# Shaping a minibinder against an HTH hxlR-type protein

Our target was an HTH hxlR-type domain-containing protein from Bacteroidota.

Target sequence: MGNNTTEPQKKINNFENLRLALLDESNKDDFCVLHQSYAILGNKWTLLVLGALMHGKKRNSDFQREIPGISPKMLTETLKKLLKYKMIGRKVYPEVPPKVEYWLTDFGKSIADPVMALLNWTKEWKDDLSAVYDGYVSL

Starting binder: SGGETEEEKREKRREKAELFAVMLFAMLVWLAAGIVFADPGASDEEKKLAQELLDQAEKIFEKAEKLYKELEQ

Predicted starting complex, target first:
């Protein structure tokens, strides 16, 4: 004689799952991957270069013109890092002088989704965000 | 103190996770700024706003990173 009457069913919602993933350090592998993502992407120049490449293939001169304040040295180091992590591709075309182009790989492109969601949210709620900001600054 | 309780260790892990989330948010702001800077359709006013957000995100990132490293010791 079985009876299934006493346990309430509890749904684990999406933000509770997110909180558990962010706070669960008992799983070293998950936290290690999160730290590796920070080591790769926790650099202003890296993210600026990735963002610029969302518009298509670029050459070194494009980056230096488009990204305020980036030095040639910083750009070279950033591009080498992104190549090492396979987030961008590079090709030398046999021209005189040689043309070198960079582009996002599929892996490099994958970061666009969260950024576009953030941008769309700020556009959609622009008036509300402005009202909150104005009220916060008035305090 | 060499005698941290399990509760204290749990609180430090929570604080580190919160600081890391702040750093991730700043990184998304930096990526968005790169998109705006390279957008041929972006106005000078949009690029100025992107620069202001970039600078604020950098300050927040640096503060969060410093605090995160202090929790690491």
């Amino acid at each position: 004689m079985g009876n299934n009457t006493t346990e309430p069913q509890k749904k684990i919602n999406n933000f509770e799952n997110l909180r558990l993933a962010l706070l669960d350090e008992s799983n070293k592998d998950d936290f290690c991957v999160l730290h590796q993502s920070y080591a790769i992407l926790g650099n202003k120049w890296t993210l600026l270069v990735l963002g610029a490449l969302m518009h298509g293939k670029k050459r070194n001169s494009d980056f230096q013109r488009e990204i305020p304040g980036i030095s040639p040295k910083m750009l070279t180091e950033t591009l080498k890092k992104l190549l090492k992590y396979k987030m961008i591709g590079r090709k030398v075309y046999p021209e005189v002088p040689p043309k070198v182009e960079y582009w996002l790989t599929d892996f490099g492109k994958s970061i666009a989704d969260p950024v576009m969601a953030l941008l769309n949210w700020t556009k959609e709620w622009k008036d509300d965000l402005s009202a909150v900001y104005d009220g916060y600054v008035s305090l | 103190s060499g005698g941290e309780t399990e509760e204290e260790k749990r609180e430090k892990r929570r604080e580190k996770a919160e600081l890391f989330a702040v750093m991730l948010f700043a990184m998304l702001v930096w990526l968005a700024a790169g998109i705006v800077f390279a957008d041929p359709g972006a106005s000078d006013e949009e690029k100025k706003l992107a620069q202001e957000l970039l600078d604020q995100a950098e300050k927040i990132f640096e503060k969060a990173e410093k605090l995160y490293k202090e929790l690491e010791q």

Every structure here came from a model, and every effect on binding was predicted by scoring those structures, not measured.

## The middle of helix 1 and its neighbours

We began with two binder mutations, L to A at position 31 and E to P at position 65, which brought a large predicted loss. L31, on helix 1, had nestled among target L47, L50, G51, I111 and V115, while E65, on helix 2, hydrogen-bonded to target Y38. The variant could not be placed reliably. Alanine leaves a hole and proline disrupts helices, so either could be responsible.

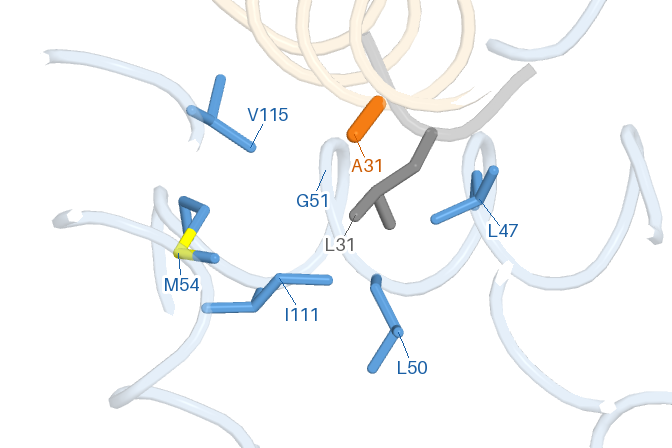
L to A at position 31 near target L47, L50, I111 and V115, with the old side chain gray, the new one orange and target residues blue. Each close-up shows one of several predicted models, with close polar atoms joined by dashes; the description keeps to bonds found in a majority of the models.

Round 2 combined L to W at position 28, E to N at position 58 and E to R at position 72, for a predicted loss. Binder L28 had rested on target P114, whereas tryptophan reached V115 and L118. On helix 2, neutral N58 gave up a salt bridge with target K44, a plausible cost. Position 72 made no lasting contact either way.

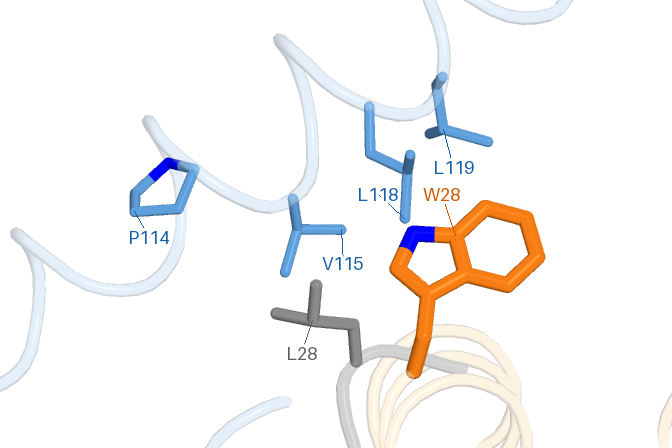
L to W at position 28, beside target P114, V115 and L118.

Next came W to A at position 30, L to A at position 31 and F to L at position 37. The predicted loss was large, with no dependable binding arrangement. Binder W30 had covered target N43, K44 and L47, and F37 had met target L48 and P68. Shrinking both along with L31 probably removed too much nonpolar surface.

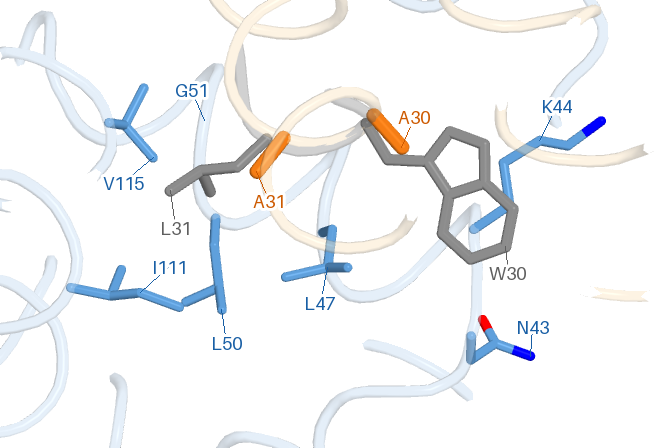
L to A at position 31 and W to A at position 30, overlaid on the earlier pose near target K44, L47 and I111.

In round 4, I to V at position 35 left predicted binding essentially unchanged. Valine kept isoleucine's contacts with target G51 and M54 and its backbone hydrogen bond with target H55, and also touched L119. Either branched side chain seemed to fit, and the starting design remained the incumbent.

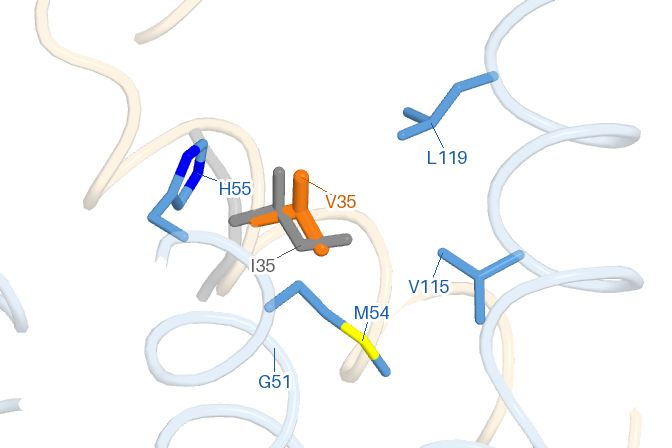
I to V at position 35, with target G51, M54, H55 and L119.

Round 5 paired L to H at position 28 with F to M at position 37, and the result was a predicted loss. Histidine left target P114 for L118. Methionine only grazed target E66 and P68, where the ring had lain against L48 and P68. Binder L31 also lost target G51, and binder A38 lost target H55, suggesting a more general loosening.

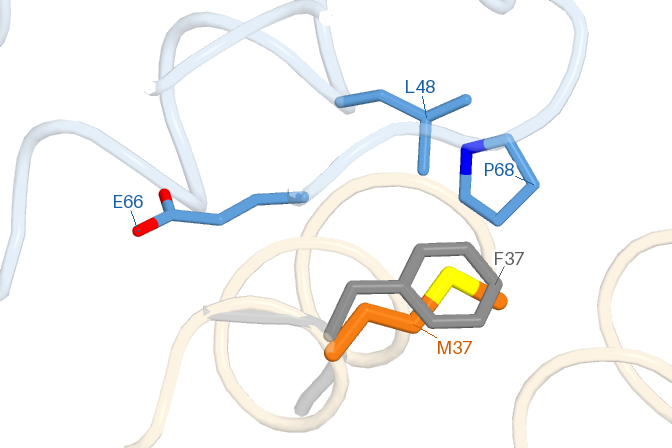
F to M at position 37, near target L48, E66 and P68.

## Around the target's G51 and M54

Round 6 made A to I at position 17 and L to F at position 31, giving a predicted gain. Binder F31 kept target L47, L50, G51 and I111, and picked up M54 and A112 in place of V115. Position 17 merely traded a faint touch on target L22 and L23 for one on A21. Fuller occupation of the hydrophobic pocket is the likelier explanation, though the mutations were not separated. Both went forward in the new incumbent.

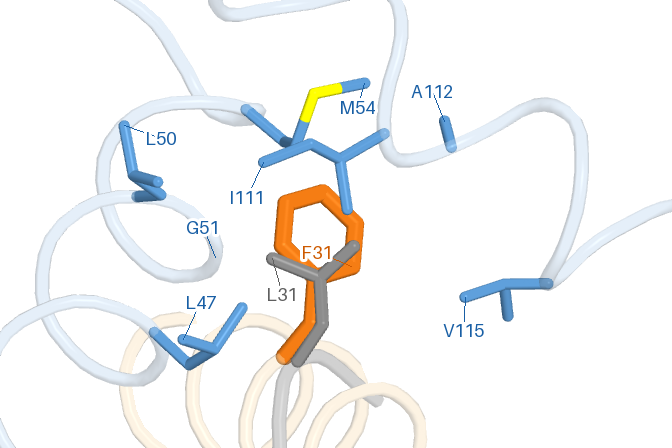
L to F at position 31, among target L47, L50, M54, I111 and A112.

Then we had I to L at position 35, F to L at position 61 and E to R at position 72: a predicted loss. Binder L35 preserved the old contacts, and R72 stayed clear of the target. On helix 2, however, F61 had lain across target Y38 and G42, and leucine hardly reached Y38. The binder shifted, with its L54 leaving target K44 and L48, its L28 moving from target P114 to L118, and its F20 gaining target F31 and H35. The missing ring may have helped unseat it.

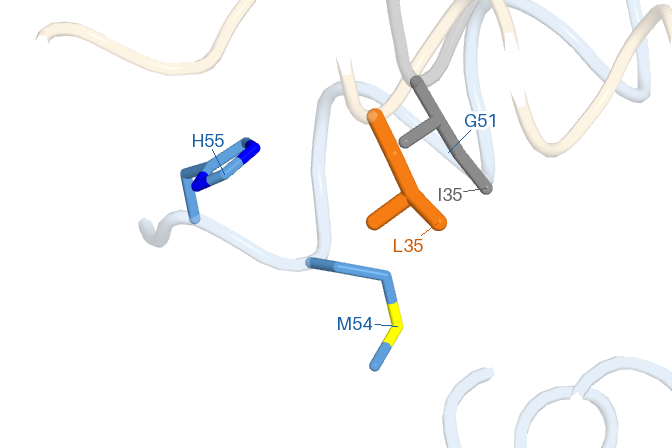
I to L at position 35, beside target G51, M54 and H55.

F to Y at position 31, alone in round 8, produced a predicted loss. Tyrosine occupied much the same pocket, exchanging target A112 for V115, while binder L28 slid from target P114 to L118 and binder I17 met target L23. So why the penalty? The added hydroxyl showed no hydrogen bond to the target, and burying an unpaired polar group is usually costly.

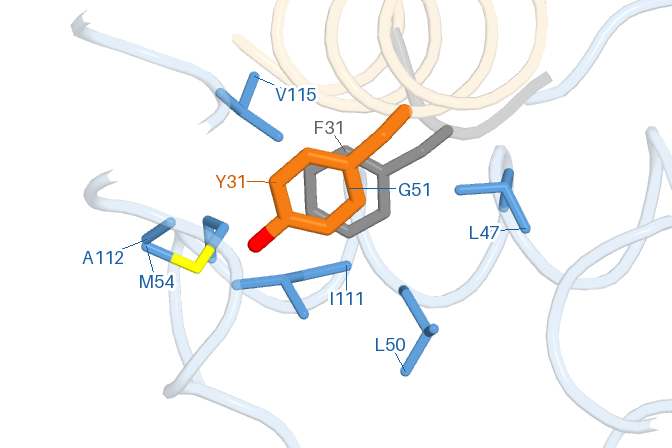
F to Y at position 31, among target L47, M54, I111, A112 and V115.

Round 9 tried A to L at position 32, with no appreciable predicted change. The alanine had stood clear of the target, and leucine reached target V115 and L119. Notice that extra hydrophobic contact did not automatically pay; the contacts alone don't say why. The incumbent kept its alanine.

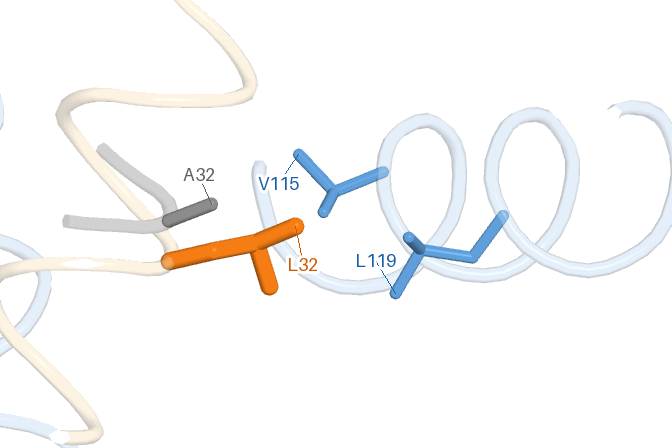
A to L at position 32, next to target V115 and L119.

With G to I at position 34, round 10 delivered a large predicted loss. Binder G34 had just skimmed target L48, G51 and A52, and with isoleucine the model found no convincing complex. Glycine probably lets the helices lie close together here, leaving no room for a branched side chain.

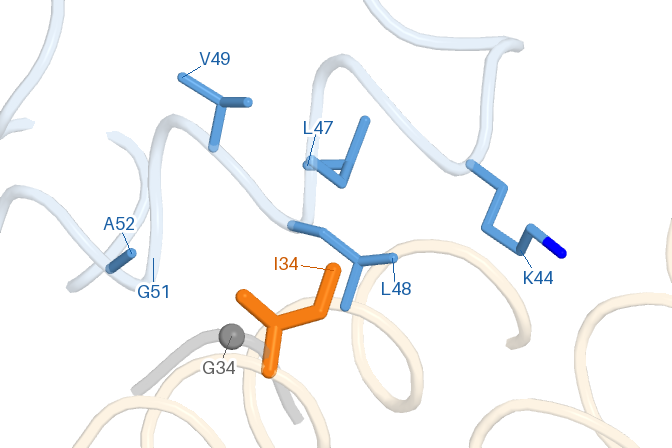
G to I at position 34, overlaid on the earlier pose by target L48, G51 and A52.

Round 11 changed A to H at position 38 and E to F at position 65. The predicted loss was large, and the binder's placement became uncertain. Its A38, at the end of helix 1, had tucked against target A52 and H55, where a ring might be crowded. Phenylalanine also could not keep binder E65's hydrogen bond to target Y38. We cannot divide the blame.

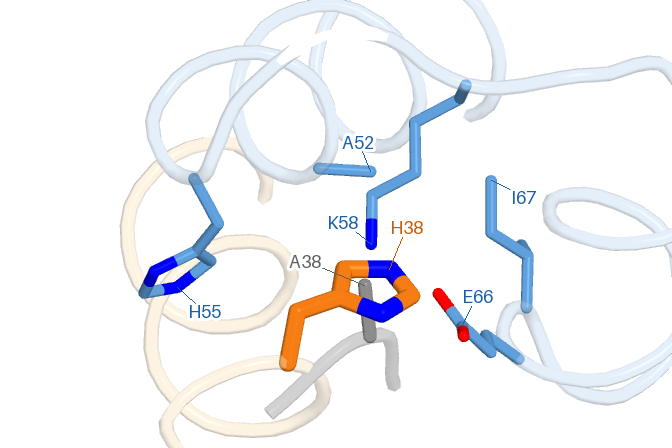
A to H at position 38, near target A52, H55 and E66.

## Along the length of helix 1

In round 12, R to H at position 10 and L to P at position 28 led to a predicted loss. Position 10 stayed off the interface. Binder L28 had touched target P114 and V115, but proline met L118 and L119. Binder L19, F25 and I60 newly contacted target Y136, W121 and Y133, respectively. That suggests a different seating, perhaps because proline distorted helix 1.

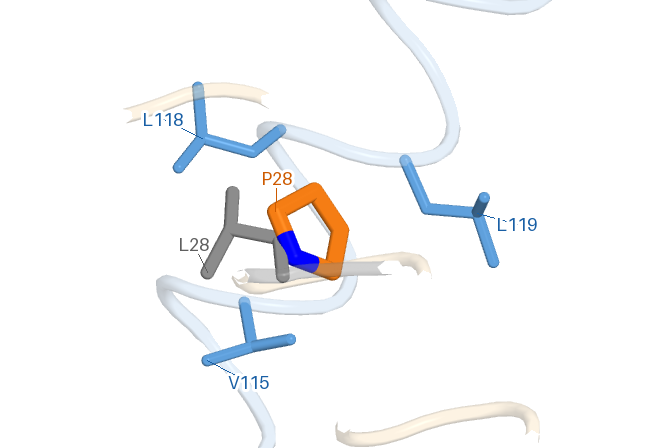
L to P at position 28, with the old binder overlaid on the new pose near target V115, L118 and L119.

Round 13 brought G to W at position 34, F to Y at position 37 and E to Y at position 65, and with them a large predicted loss. No trustworthy complex emerged. Tryptophan in the narrow gap by target G51 is the obvious suspect, given round 10. Still, the other mutations altered the binder's contacts with target P68 and Y38, and may have contributed.

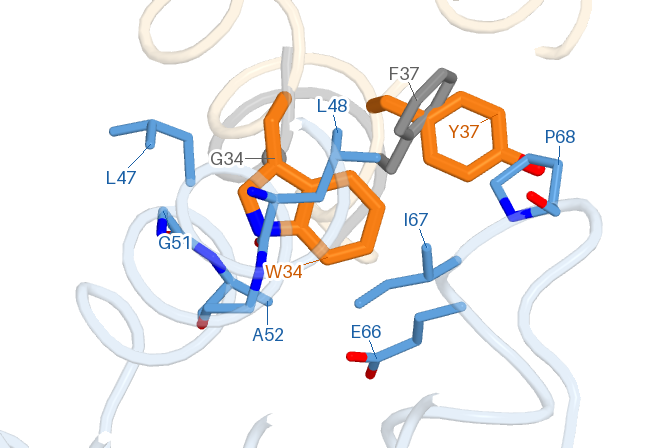
G to W at position 34 and F to Y at position 37, overlaid on the earlier pose near target L48, G51 and P68.

## The face opposite the target's L34 and Y38

For round 14, the mutations were F to L at position 20, G to A at position 34 and L to M at position 67. They gave a large predicted loss, leaving the binding arrangement unresolved. Binder F20 had leaned on target L34 and Y38, binder G34 lay close to target G51, and binder L67 had no regular partner on the target. This round alone could not identify the cause.

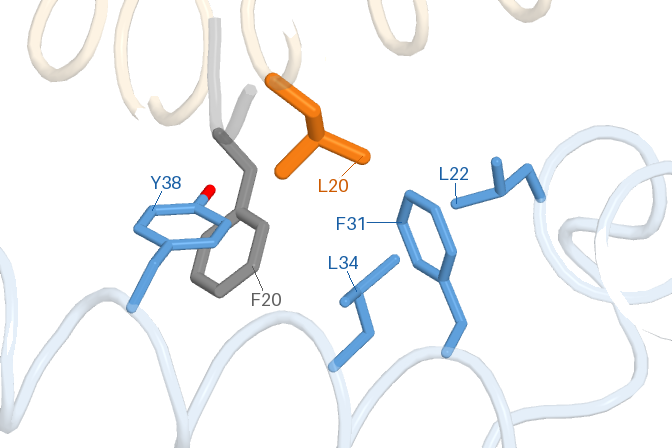
F to L at position 20, near target F31, L34 and Y38.

Round 15 took F to L at position 20 by itself, and it yielded a predicted gain. Leucine kept target L34 and Y38 and added target F31 and H35, while binder Y68 settled against target Y38. The smaller side chain apparently fitted this patch more snugly, and it joined the incumbent. Now look back at round 14: with L20 helpful alone and position 67 off the interface, suspicion falls on A34. Even a methyl group may be too much there.

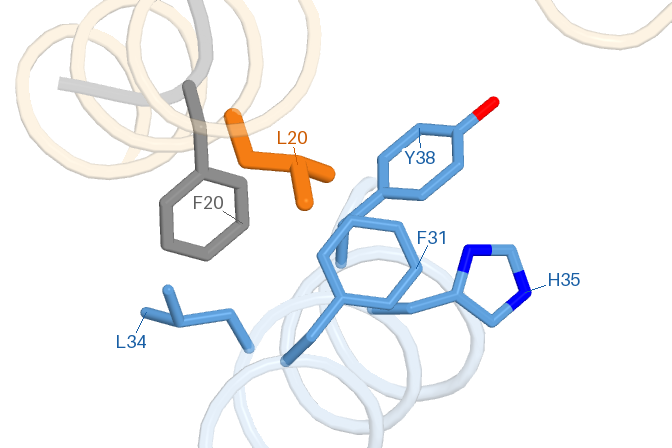
F to L at position 20, against target F31, L34, H35 and Y38.

Round 16 introduced A to L at position 21, L to H at position 24 and E to Q at position 72, for a predicted gain. Binder L21 reached target L34, which alanine had not. Where L24 had only brushed target L34, S37 and Y38, histidine sat firmly against them and hydrogen-bonded to S37. Binder Q72 lightly touched target H35. A compact polar ring plausibly suits a hydroxyl amid hydrophobic neighbours, but the credit belongs to the set, and all three were carried forward.

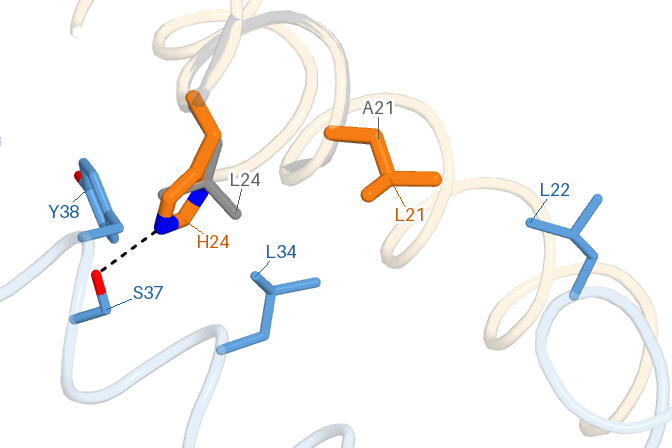
L to H at position 24 and A to L at position 21, beside target L34, S37 and Y38.

A large predicted loss followed L to Y at position 20 and W to N at position 30 in round 17. Tyrosine retained target L34, H35 and Y38, and even hydrogen-bonded to H35. Asparagine bonded to the backbone of target K44 but surrendered tryptophan's broad cover of N43, K44 and L47. Binder L54 also lost target K44, and binder Y68 lost target H35 and Y38. The new hydrogen bonds apparently could not make up for the lost packing.

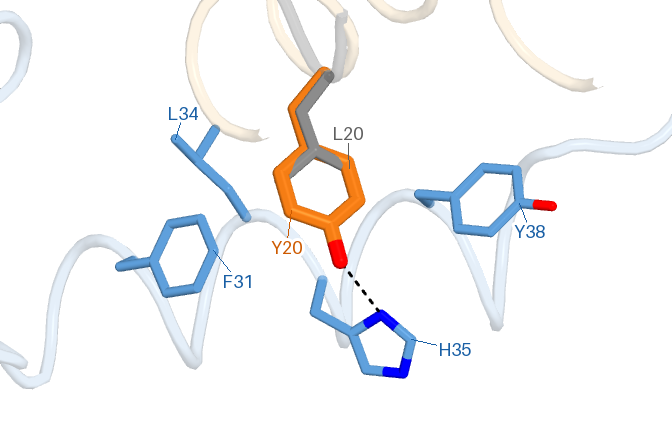
L to Y at position 20, with target F31, L34, H35 and Y38.

Round 18 combined W to D at position 30, G to S at position 34 and F to H at position 61. Here the predicted loss was large, and the model could not settle on a complex. Aspartate put a charge where tryptophan had covered target L47, serine added bulk near target G51, and histidine made the ring over target Y38 and G42 more polar. Any of these could have hurt.

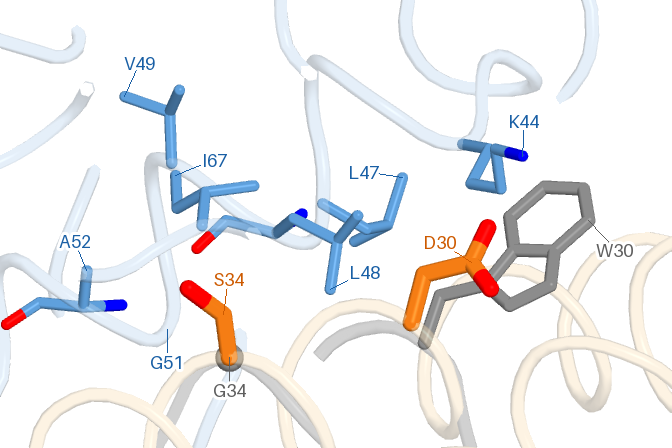
W to D at position 30 and G to S at position 34, overlaid on the earlier pose near target K44, L47 and G51.

In round 19, H to F at position 24 and E to L at position 65 resulted in a predicted loss. Phenylalanine abandoned target L34, S37 and Y38 for P114, forfeiting the hydrogen bond to S37. Binder L65 still touched target Y38 but could not hydrogen-bond to it, and binder Y68 lost that contact. Together, the mutations suggest that this patch rewards polar partners for its hydroxyls.

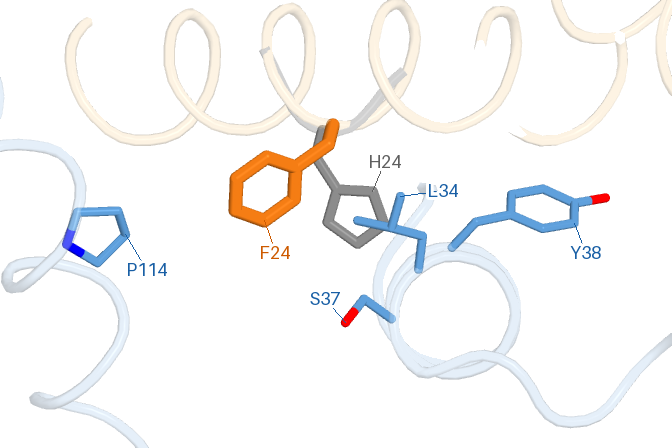
H to F at position 24, with target L34, S37, Y38 and P114.

## What this target wants

The best design overall came from round 16. It carried I17, L20, L21, H24, F31 and Q72, and showed a large predicted gain over the start, with a confidently modelled interface.

Its sequence: SGGETEEEKREKRREKIELLLVMHFAMLVWFAAGIVFADPGASDEEKKLAQELLDQAEKIFEKAEKLYKELQQ

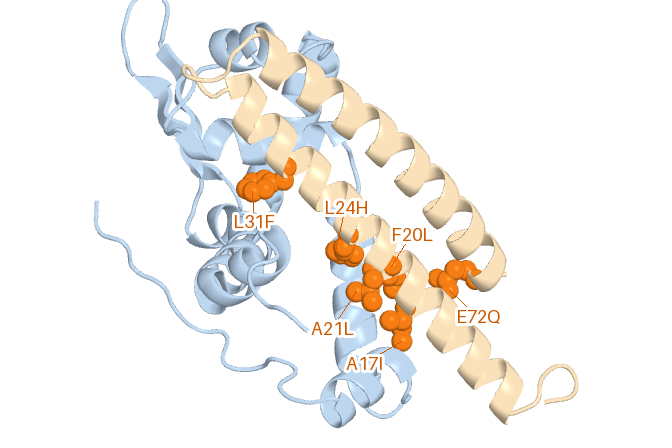
The whole final complex, with the target pale blue, the binder pale orange and side chains that differ from the start as orange spheres.

So what should you take away? The predictions favor a hydrophobic core on binder helix 1: phenylalanine at 31 in the pocket around target L47, M54 and I111, isoleucine or valine at 35, and glycine at 34 for a close approach to target G51. They also favor keeping binder L28, W30, F37 and a small residue at 38, though these were only changed alongside other mutations.

At the target's L34 and Y38, the predictions favor leucine at binder position 20 and, on evidence from combined mutations, L21 and an H24 that bonds to target S37. The best design also kept helix 2's support, with F61 against target Y38, E65 hydrogen-bonded to it, and E58 paired with target K44.

The predictions argue against a side chain at binder position 34, a hydroxyl on the ring at 31, proline within the helices, and trading broad aromatic contacts for small polar groups. Extra contacts alone were not enough: the favored side chains matched both the space and the polarity of their patch of target.